Q: What stands out at this site on the globin from Aplysia kurodai?

A: A helical glutamate, whose carboxylate accepts hydrogen bonds from the starting nanobody. All structures and binding effects here are computed, not measured.

Q: Here are the sequences, each numbered sequentially rather than by an antibody scheme.

Target: SLSAAEADLVGKSWAPVYANKDANGDAFLLSLFEKFPNNANYFADFKGKSIADIKASPKLRDVSSRIFTRLNEFVNNAADAGKMSAMLSQFASEHVGFGVGSAQFENVRSMFPAFVASLSAPPADDAWNKLFGLIVAALKAAGK

Starting binder: EVQLVESGGGLVQAGGSLRLSCVASGISLKLSYMAWYRQPPGNERDWVATIFRRLPLYADSVKGRFTVSRDNAKNTLYLQMNSLEPEDTATYYCWDLWNNIWGQGTLVTVSS

Predicted structure:
């Protein structure tokens, strides 16, 4: 889990991003697919599509909303070691049959702190990096 | 109606610099998801850089050499291109993702 101080920084940096989660979630996912096109190939609705076609698809919002809602759950429980352990185990379990794994989340980890910082949130780069590190470690432990 | 007009392309020797401009009308760029793409001769369009609010993102091939920026007062998107290489030769397009509007392009030729 994160320390109380780390969780506080993440929570404060996250709040304005999540307050506009539809626009910010879509923008993050499109940016991720521009930078790492192979991440899009794990979604049947996005495989082989241009960024313009992905943006036009109603599936973009469905995927981005699911990602941001789940990340909100991690942020809200980041300092609770028991809940984080259970949530990380469940998250890794959910990805057993899905092709997205630790490598794809390393791509997210490489972009997300700068994305949040650019949206006028307080800087929390090290704490965000630690949170995504826990996610990646859980996926690796499950063989993903 | 949204219109995007690029300018600033031209012929430059390797190692040189150019600044491209994309002037928008019919929208405010403040909240726009704006990108630069380029199309090398005989090839598909490649992503170069994106700016959403204050988040700049760059393709690996241009990171550290190119800078995307926006001047909201002039409603203009910029691409500053430094340390140009012959492989940067392409027609450069600005793109408003939300409205799916492309500019007409501006040709950049980098000679060795």
């Amino acid at each position: 889990s994160l320390s109380a101080a780390e969780a506080d920084l993440v929570g404060k940096s996250w709040a304005p991003v999540y307050a506009n989660k539809d626009a910010n979630g879509d923008a993050f996912l499109l940016s991720l697919f521009e930078k790492f096109p192979n991440n899009a190939n794990y979604f049947a609705d996005f495989k082989g599509k241009s960024i313009a076609d992905i943006k036009a698809s109603p599936k973009l919002r469905d995927v981005s909303s699911r990602i941001f809602t789940r990340l909100n759950e991690f942020v809200n429980n980041a300092a609770d070691a028991g809940k984080m352990s259970a949530m990380l185990s469940q998250f890794a379990s959910e990805h057993v049959g899905f092709g997205v794994g630790s490598a794809q989340f390393e791509n997210v980890r490489s972009m997300f702190p700068a994305f949040v910082a650019s949206l006028s949130a307080p800087p929390a780069d090290d704490a965000w990096n630690k949170l995504f590190g826990l996610i990646v470690a859980a996926l690796k432990a499950a063989g993903k | 109606e949204v219109q995007l007009v690029e300018s600033g392309g031209g012929l430059v020797q390797a190692g040189g610099s150019l600044r491209l401009s994309c002037v928008a009308s019919g929208i405010s760029l403040k909240l726009s998801y704006m990108a630069w793409y380029r199309q090398p001769p005989g090839n598909e369009r490649d992503w170069v850089a994106t700016i959403f609010r204050r988040l700049p993102l760059y393709a690996d091939s241009v990171k550290g050499r190119f800078t995307v920026s926006r001047d909201n007062a002039k409603n203009t998107l910029y691409l500053q291109m430094n340390s140009l290489e012959p492989e940067d030769t392409a027609t450069y397009y600005c793109w408003d993702l939300w409205n799916n509007i492309w500019g007409q392009g501006t040709l950049v030729t980098v000679s060795s």

How do they meet?

A: The glutamate is the target's E34, met by the binder's Y33, Y37 and T50. Binder D60 forms a salt bridge with target K35, while CDR2 and CDR3 cover largely nonpolar patches. Each trial alters the template, the best design so far.

Q: Hypothetically, would Y33→D/L97→V make binding worse or better?

A: Far worse, by prediction, with no reliable pose. In CDR1, Y33 hydrogen-bonds to target S31 and E34; in CDR3, L97 rests on target L30 and K55. Aspartate may repel E34, and valine has less reach.

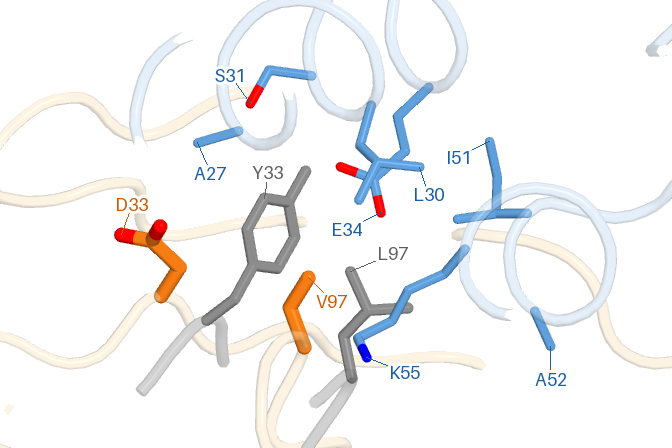
Y33→D/L97→V near target A27, L30, E34 and K55, with old side chains gray, new ones orange and target residues blue. Here and below, any dashes link polar atoms that lie close in one sampled model; the text goes by what most predictions agree on, which may be fewer bonds.

Q: How does binding shift, if at all, with L57→F/Y58→H?

A: Sharply downward in the model, which finds no convincing complex. In CDR2, L57 lies against target S31 and M111, where a ring may not fit. Y58 bonds to target K35 through its backbone, so histidine's effect is unclear.

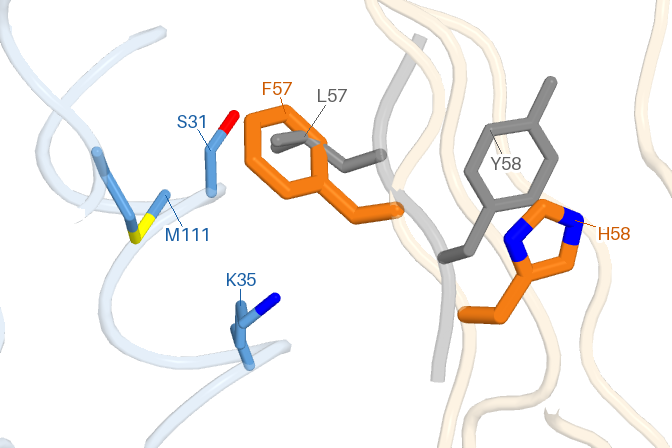
L57→F/Y58→H near target S31, K35 and M111.

Q: How does Y33→F/R53→K/P56→I compare with the template?

A: Its predicted affinity falls far short, and its placement is uncertain. Phenylalanine lacks the hydroxyl Y33 offers target E34. In CDR2, R53 touches target L119, while P56 has no lasting contact. The cause cannot be singled out.

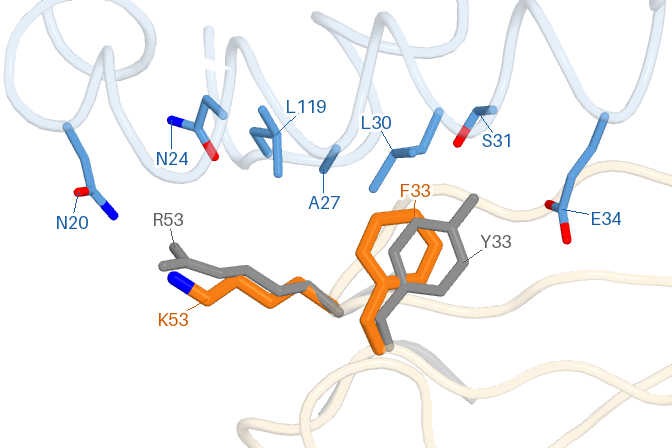
Y33→F/R53→K laid onto the earlier pose, near target S31, E34 and L119.

Q: Is L31→D/L55→F expected to increase affinity?

A: Yes, a large increase is expected, and this becomes the template. In CDR2, L55 touches target A114 and F115; phenylalanine also reaches M111 and S118, plausibly covering this nonpolar patch better. Binder Y33 trades a hydrogen bond to target S31 for packing. CDR1 position 31 makes no steady contact either way, though an indirect contribution is possible.

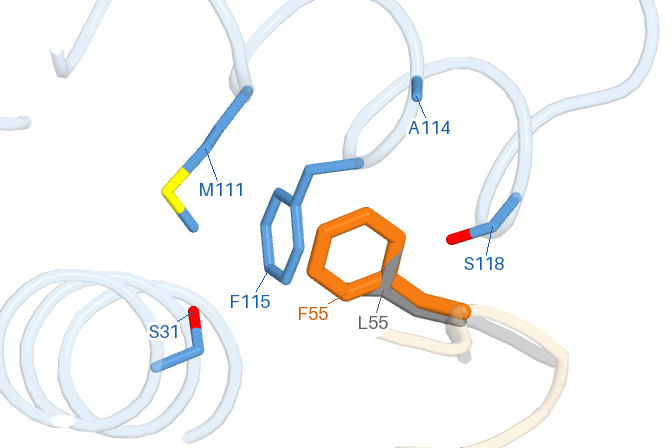
L55→F against target M111, A114, F115 and S118.

Q: Say what R53→P/F55→L does to the interaction.

A: It loosens greatly in the prediction, leaving no dependable pose. Leucine gives up the ring's broader coverage. Proline cannot supply the hydrogen bond R53 now makes to target N24, and may distort CDR2.

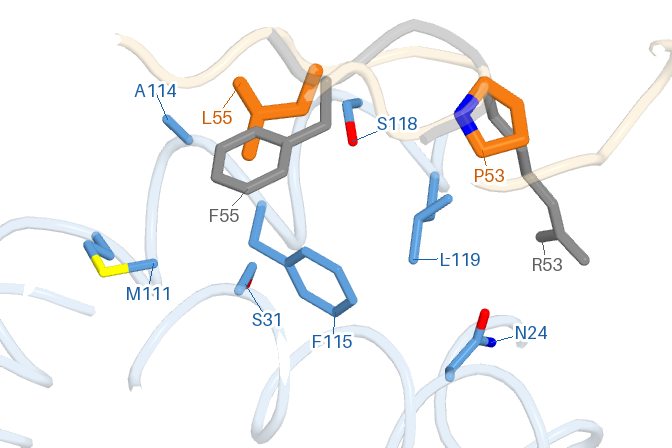
R53→P/F55→L laid onto the earlier pose, near target N24, F115 and L119.

Q: Would Y58→Q/L97→W make binding worse or better?

A: Worse, as modelled. Q58 keeps the backbone bond to target K35. W97 gains target D26 and a backbone bond to K55, but loses I51. Neighbouring binder W98 leaves target A27 and L30 for A23, suggesting that the extra bulk displaces it.

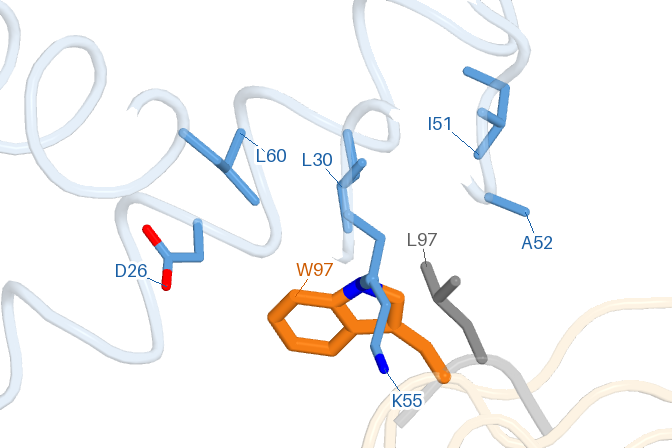
L97→W near target D26, L30, I51 and K55.

Q: How does binding shift with K30→E/R53→K?

A: Steeply downward, by prediction, with no settled pose. Lysine keeps the charge of R53 but may miss its bond to target N24. Binder K30, in CDR1, has no steady contact, so contacts cannot explain any cost of reversing its charge.

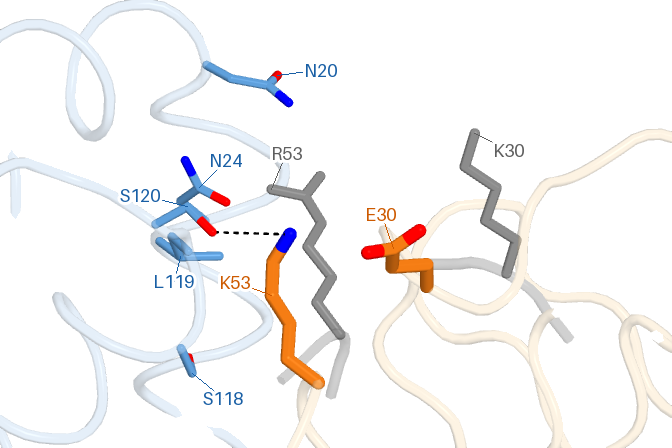
K30→E/R53→K near target N20, N24 and L119.

Q: How does T50→R/N100→V compare with the template?

A: It falls far short in computed affinity, and no credible complex emerges. T50, in CDR2, hydrogen-bonds to target E34; arginine complements that charge but may be too long for the space. N100, in CDR3, only grazes target A52.

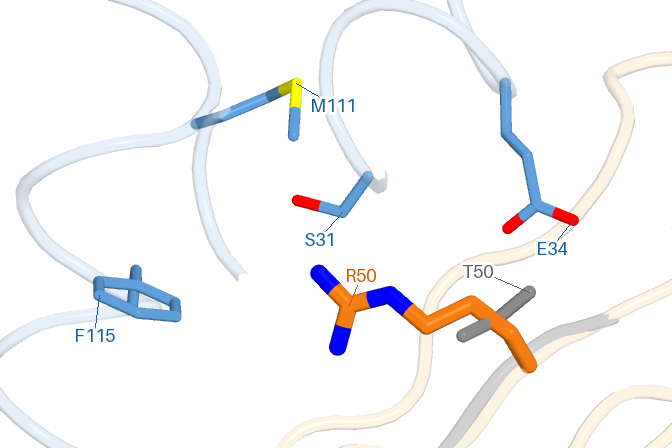
T50→R laid onto the earlier pose, near target S31, E34, M111 and F115.

Q: Is S28→T/Y33→F/R53→K expected to increase affinity?

A: Yes, an increase is expected, and all are carried forward. F33 stays on target A27 and L30 but loses S31 and E34. K53 keeps target L119 without bonding to N24, and binder W98 gains a backbone bond to target K55. CDR1 position 28 has no steady contact before or after. The lost bonds appear dispensable here, though contacts hardly explain the gain. Both F33 and K53 appeared in an earlier losing variant, so context seems to matter.

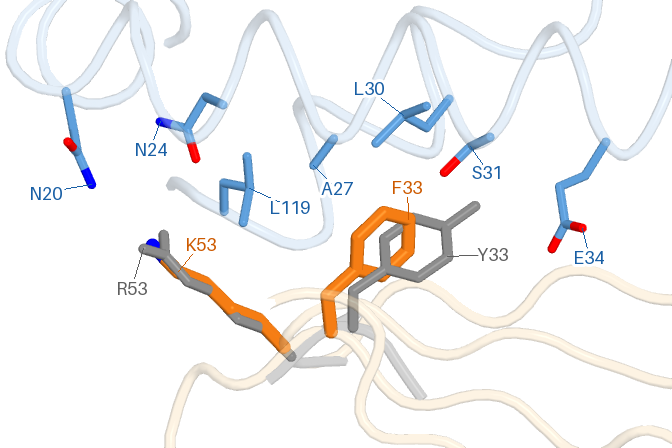
Y33→F/R53→K near target N24, A27, L30, E34 and L119.

Q: Say what P56→I/N100→D does to the interaction.

A: It tightens in the model, making this the template. I56, like the proline, has no lasting contact, and D100 just brushes target A52. Binder R54 gains a hydrogen bond to the backbone of target A117, while L97 and W98 lose some packing. Removing proline may let CDR2 settle differently, but neither substitution is isolated.

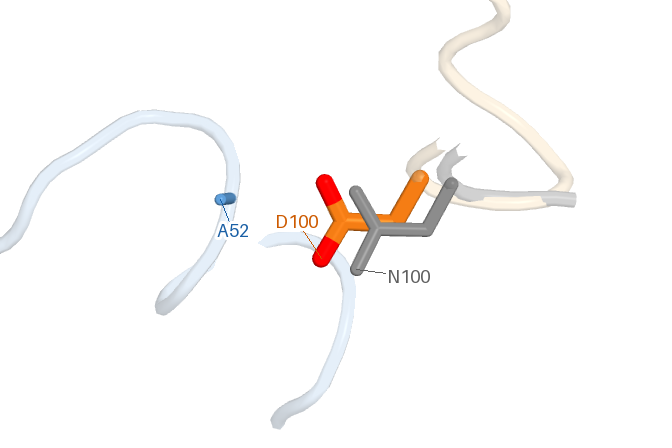
N100→D beside target A52.

Q: Would F55→Y/Y58→R/D100→Q make binding worse or better?

A: Much worse, by prediction, with no trustworthy pose. Tyrosine brings a hydroxyl to the nonpolar patch at target A114 and F115, and arginine adds positive charge near target K35. Either could hurt, while D100 has little contact to lose.

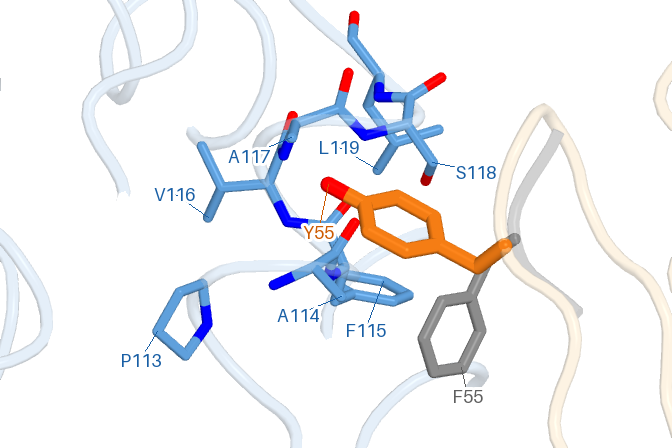
F55→Y laid onto the earlier pose, near target A114, F115 and S118.

Q: How does binding shift with K30→E/F33→H/W98→Y?

A: Far downward, as computed. H33 bonds to target E34 but loses L30, while binder W47 loses its own bond to E34. Y98 keeps the backbone bond to target K55 but abandons the tryptophan's packing on D26 and A27. A new polar contact seems a poor trade for that coverage. E30 has no steady contact, though this is its second losing variant.

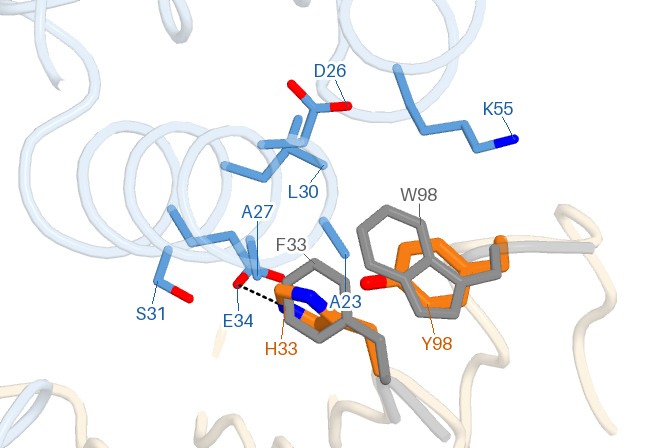
F33→H/W98→Y near target D26, A27, L30, E34 and K55.

Q: How does F55→Q/Y58→N compare with the template?

A: It falls well short in predicted affinity, without a clear pose. Glutamine puts a polar amide where the ring covers target A114 and F115, a likely cost. Asparagine could in principle keep the backbone bond to target K35.

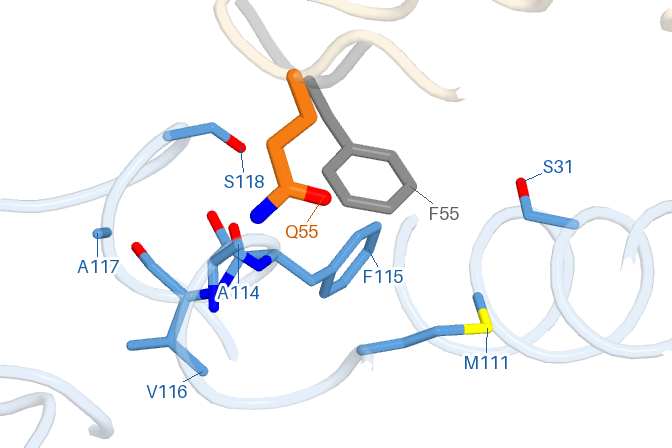
F55→Q laid onto the earlier pose, near target M111, A114 and F115.

Q: Is F33→I/L57→V/D100→Y expected to increase affinity?

A: No; a large decrease is expected, and the pose is unresolved. Isoleucine and valine branch close to the backbone and may fall short of the surfaces covered by F33, on target A27 and L30, and L57, on target S31, K35 and M111. Tyrosine adds bulk near target A52.

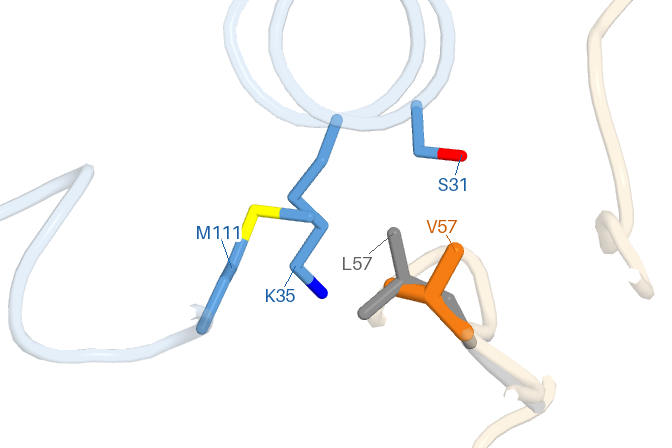
L57→V near target S31, K35 and M111.

Q: Say what F52→N/A59→V does to the interaction.

A: It loosens markedly in the model, with no reliable placement. In CDR2, F52 spans target A27, F115 and L119, a hydrophobic surface that small, polar asparagine probably cannot cover. Binder A59 only skims target K35.

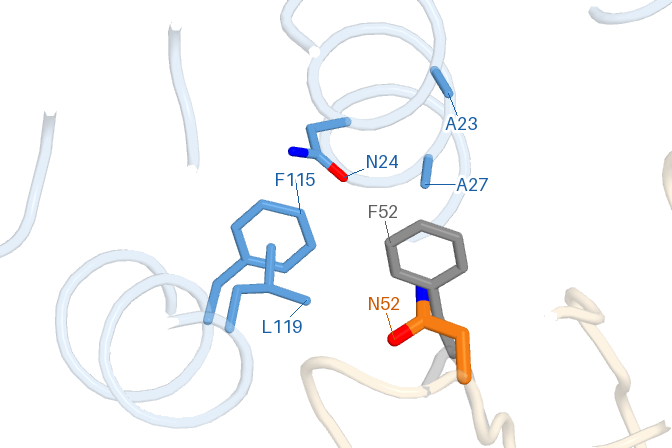
F52→N laid onto the earlier pose, near target A27, F115 and L119.

Q: Would F33→R/F52→P/L97→F make binding worse or better?

A: Far worse, by prediction, with no convincing pose. The rings flanking target A27 both go, replaced by a charge and a backbone constraint. L97 by now only brushes target E34, I51 and K55, so phenylalanine's part is unclear.

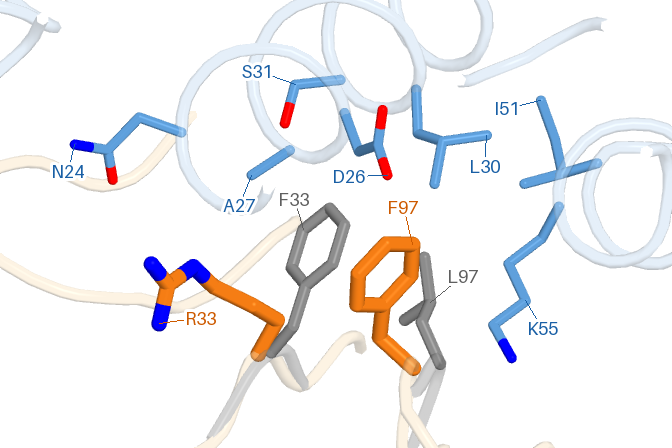
F33→R/L97→F laid onto the earlier pose, near target A27, L30, I51 and K55.

Q: How does binding shift with T50→Y/F52→R/F55→I?

A: Strongly downward, as modelled, and the docking is uncertain. Tyrosine may crowd target E34, arginine brings charge to target F115 and L119, and isoleucine offers target A114 and F115 less surface than the ring.

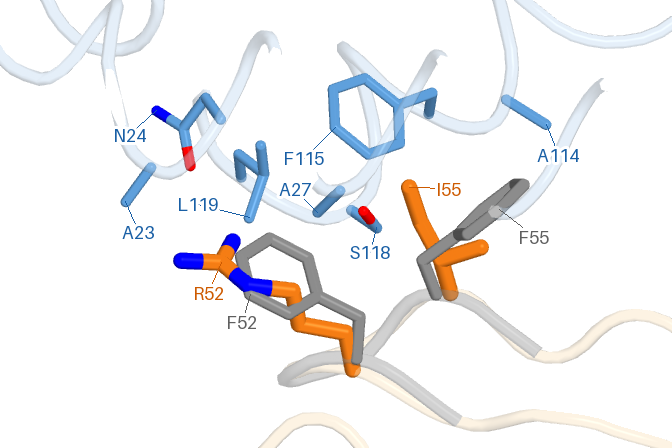
F52→R/F55→I laid onto the earlier pose, near target A27, A114, F115 and L119.

Q: How does T50→H/L97→M compare with the template?

A: It falls short in predicted affinity. H50 packs against target S31 and E34, but its hydrogen bond moves from E34 to S31. M97 reaches target L30. Binder W47 loses its bond to target E34, R54 its bond to A117, and L57 its contact with M111, suggesting that the larger residues nudge the interface out of register.

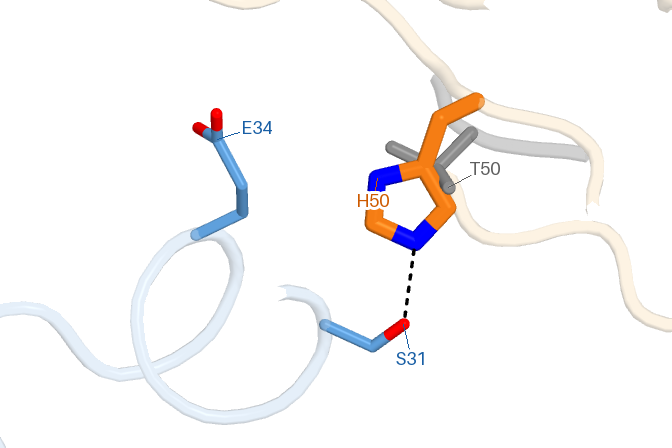
T50→H beside target S31 and E34.

Q: Which design is best overall?

A: The one carrying S28→T/L31→D/Y33→F/R53→K/L55→F/P56→I/N100→D. It has a confidently modelled interface and is predicted to bind far better than the start.

Final binder: EVQLVESGGGLVQAGGSLRLSCVASGITLKDSFMAWYRQPPGNERDWVATIFKRFILYADSVKGRFTVSRDNAKNTLYLQMNSLEPEDTATYYCWDLWNDIWGQGTLVTVSS

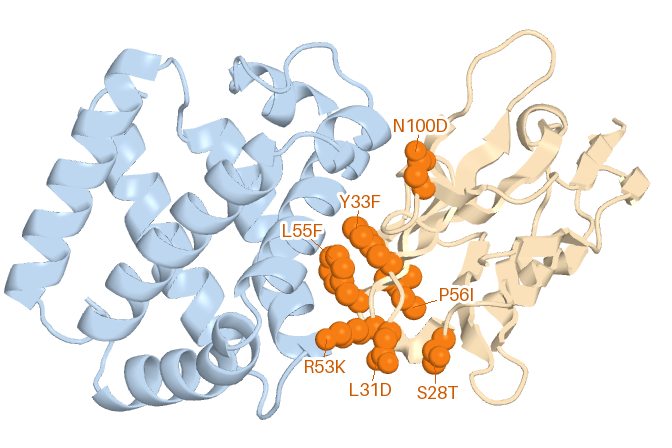
The final complex, with the target pale blue, the binder pale orange and side chains that differ from the start as orange spheres.

Q: What does this target want from a binder?

A: Since substitutions always come in groups, the preferences are inferences. The predictions favor hydrogen-bond donors around target E34, supplied by binder Y37, W47 and a compact T50. Target K35 takes an acidic partner, binder D60, and a backbone bond from Y58.

Around these, they favor nonpolar coverage: binder F33 on target A27 and L30, F52 on A27, F115 and L119, F55 on A114 and F115, and L57 on M111. In CDR3, W95 covers target I51 and A52, and W98 covers D26 and A27. At the edge, binder K53 rests on target L119, and R54 bonds to the backbone of A117 and S118.

The predictions argue against polar or smaller replacements for binder F52 and F55, charge at position 33, extra bulk at 50 or 97, and giving up broad packing for a new hydrogen bond.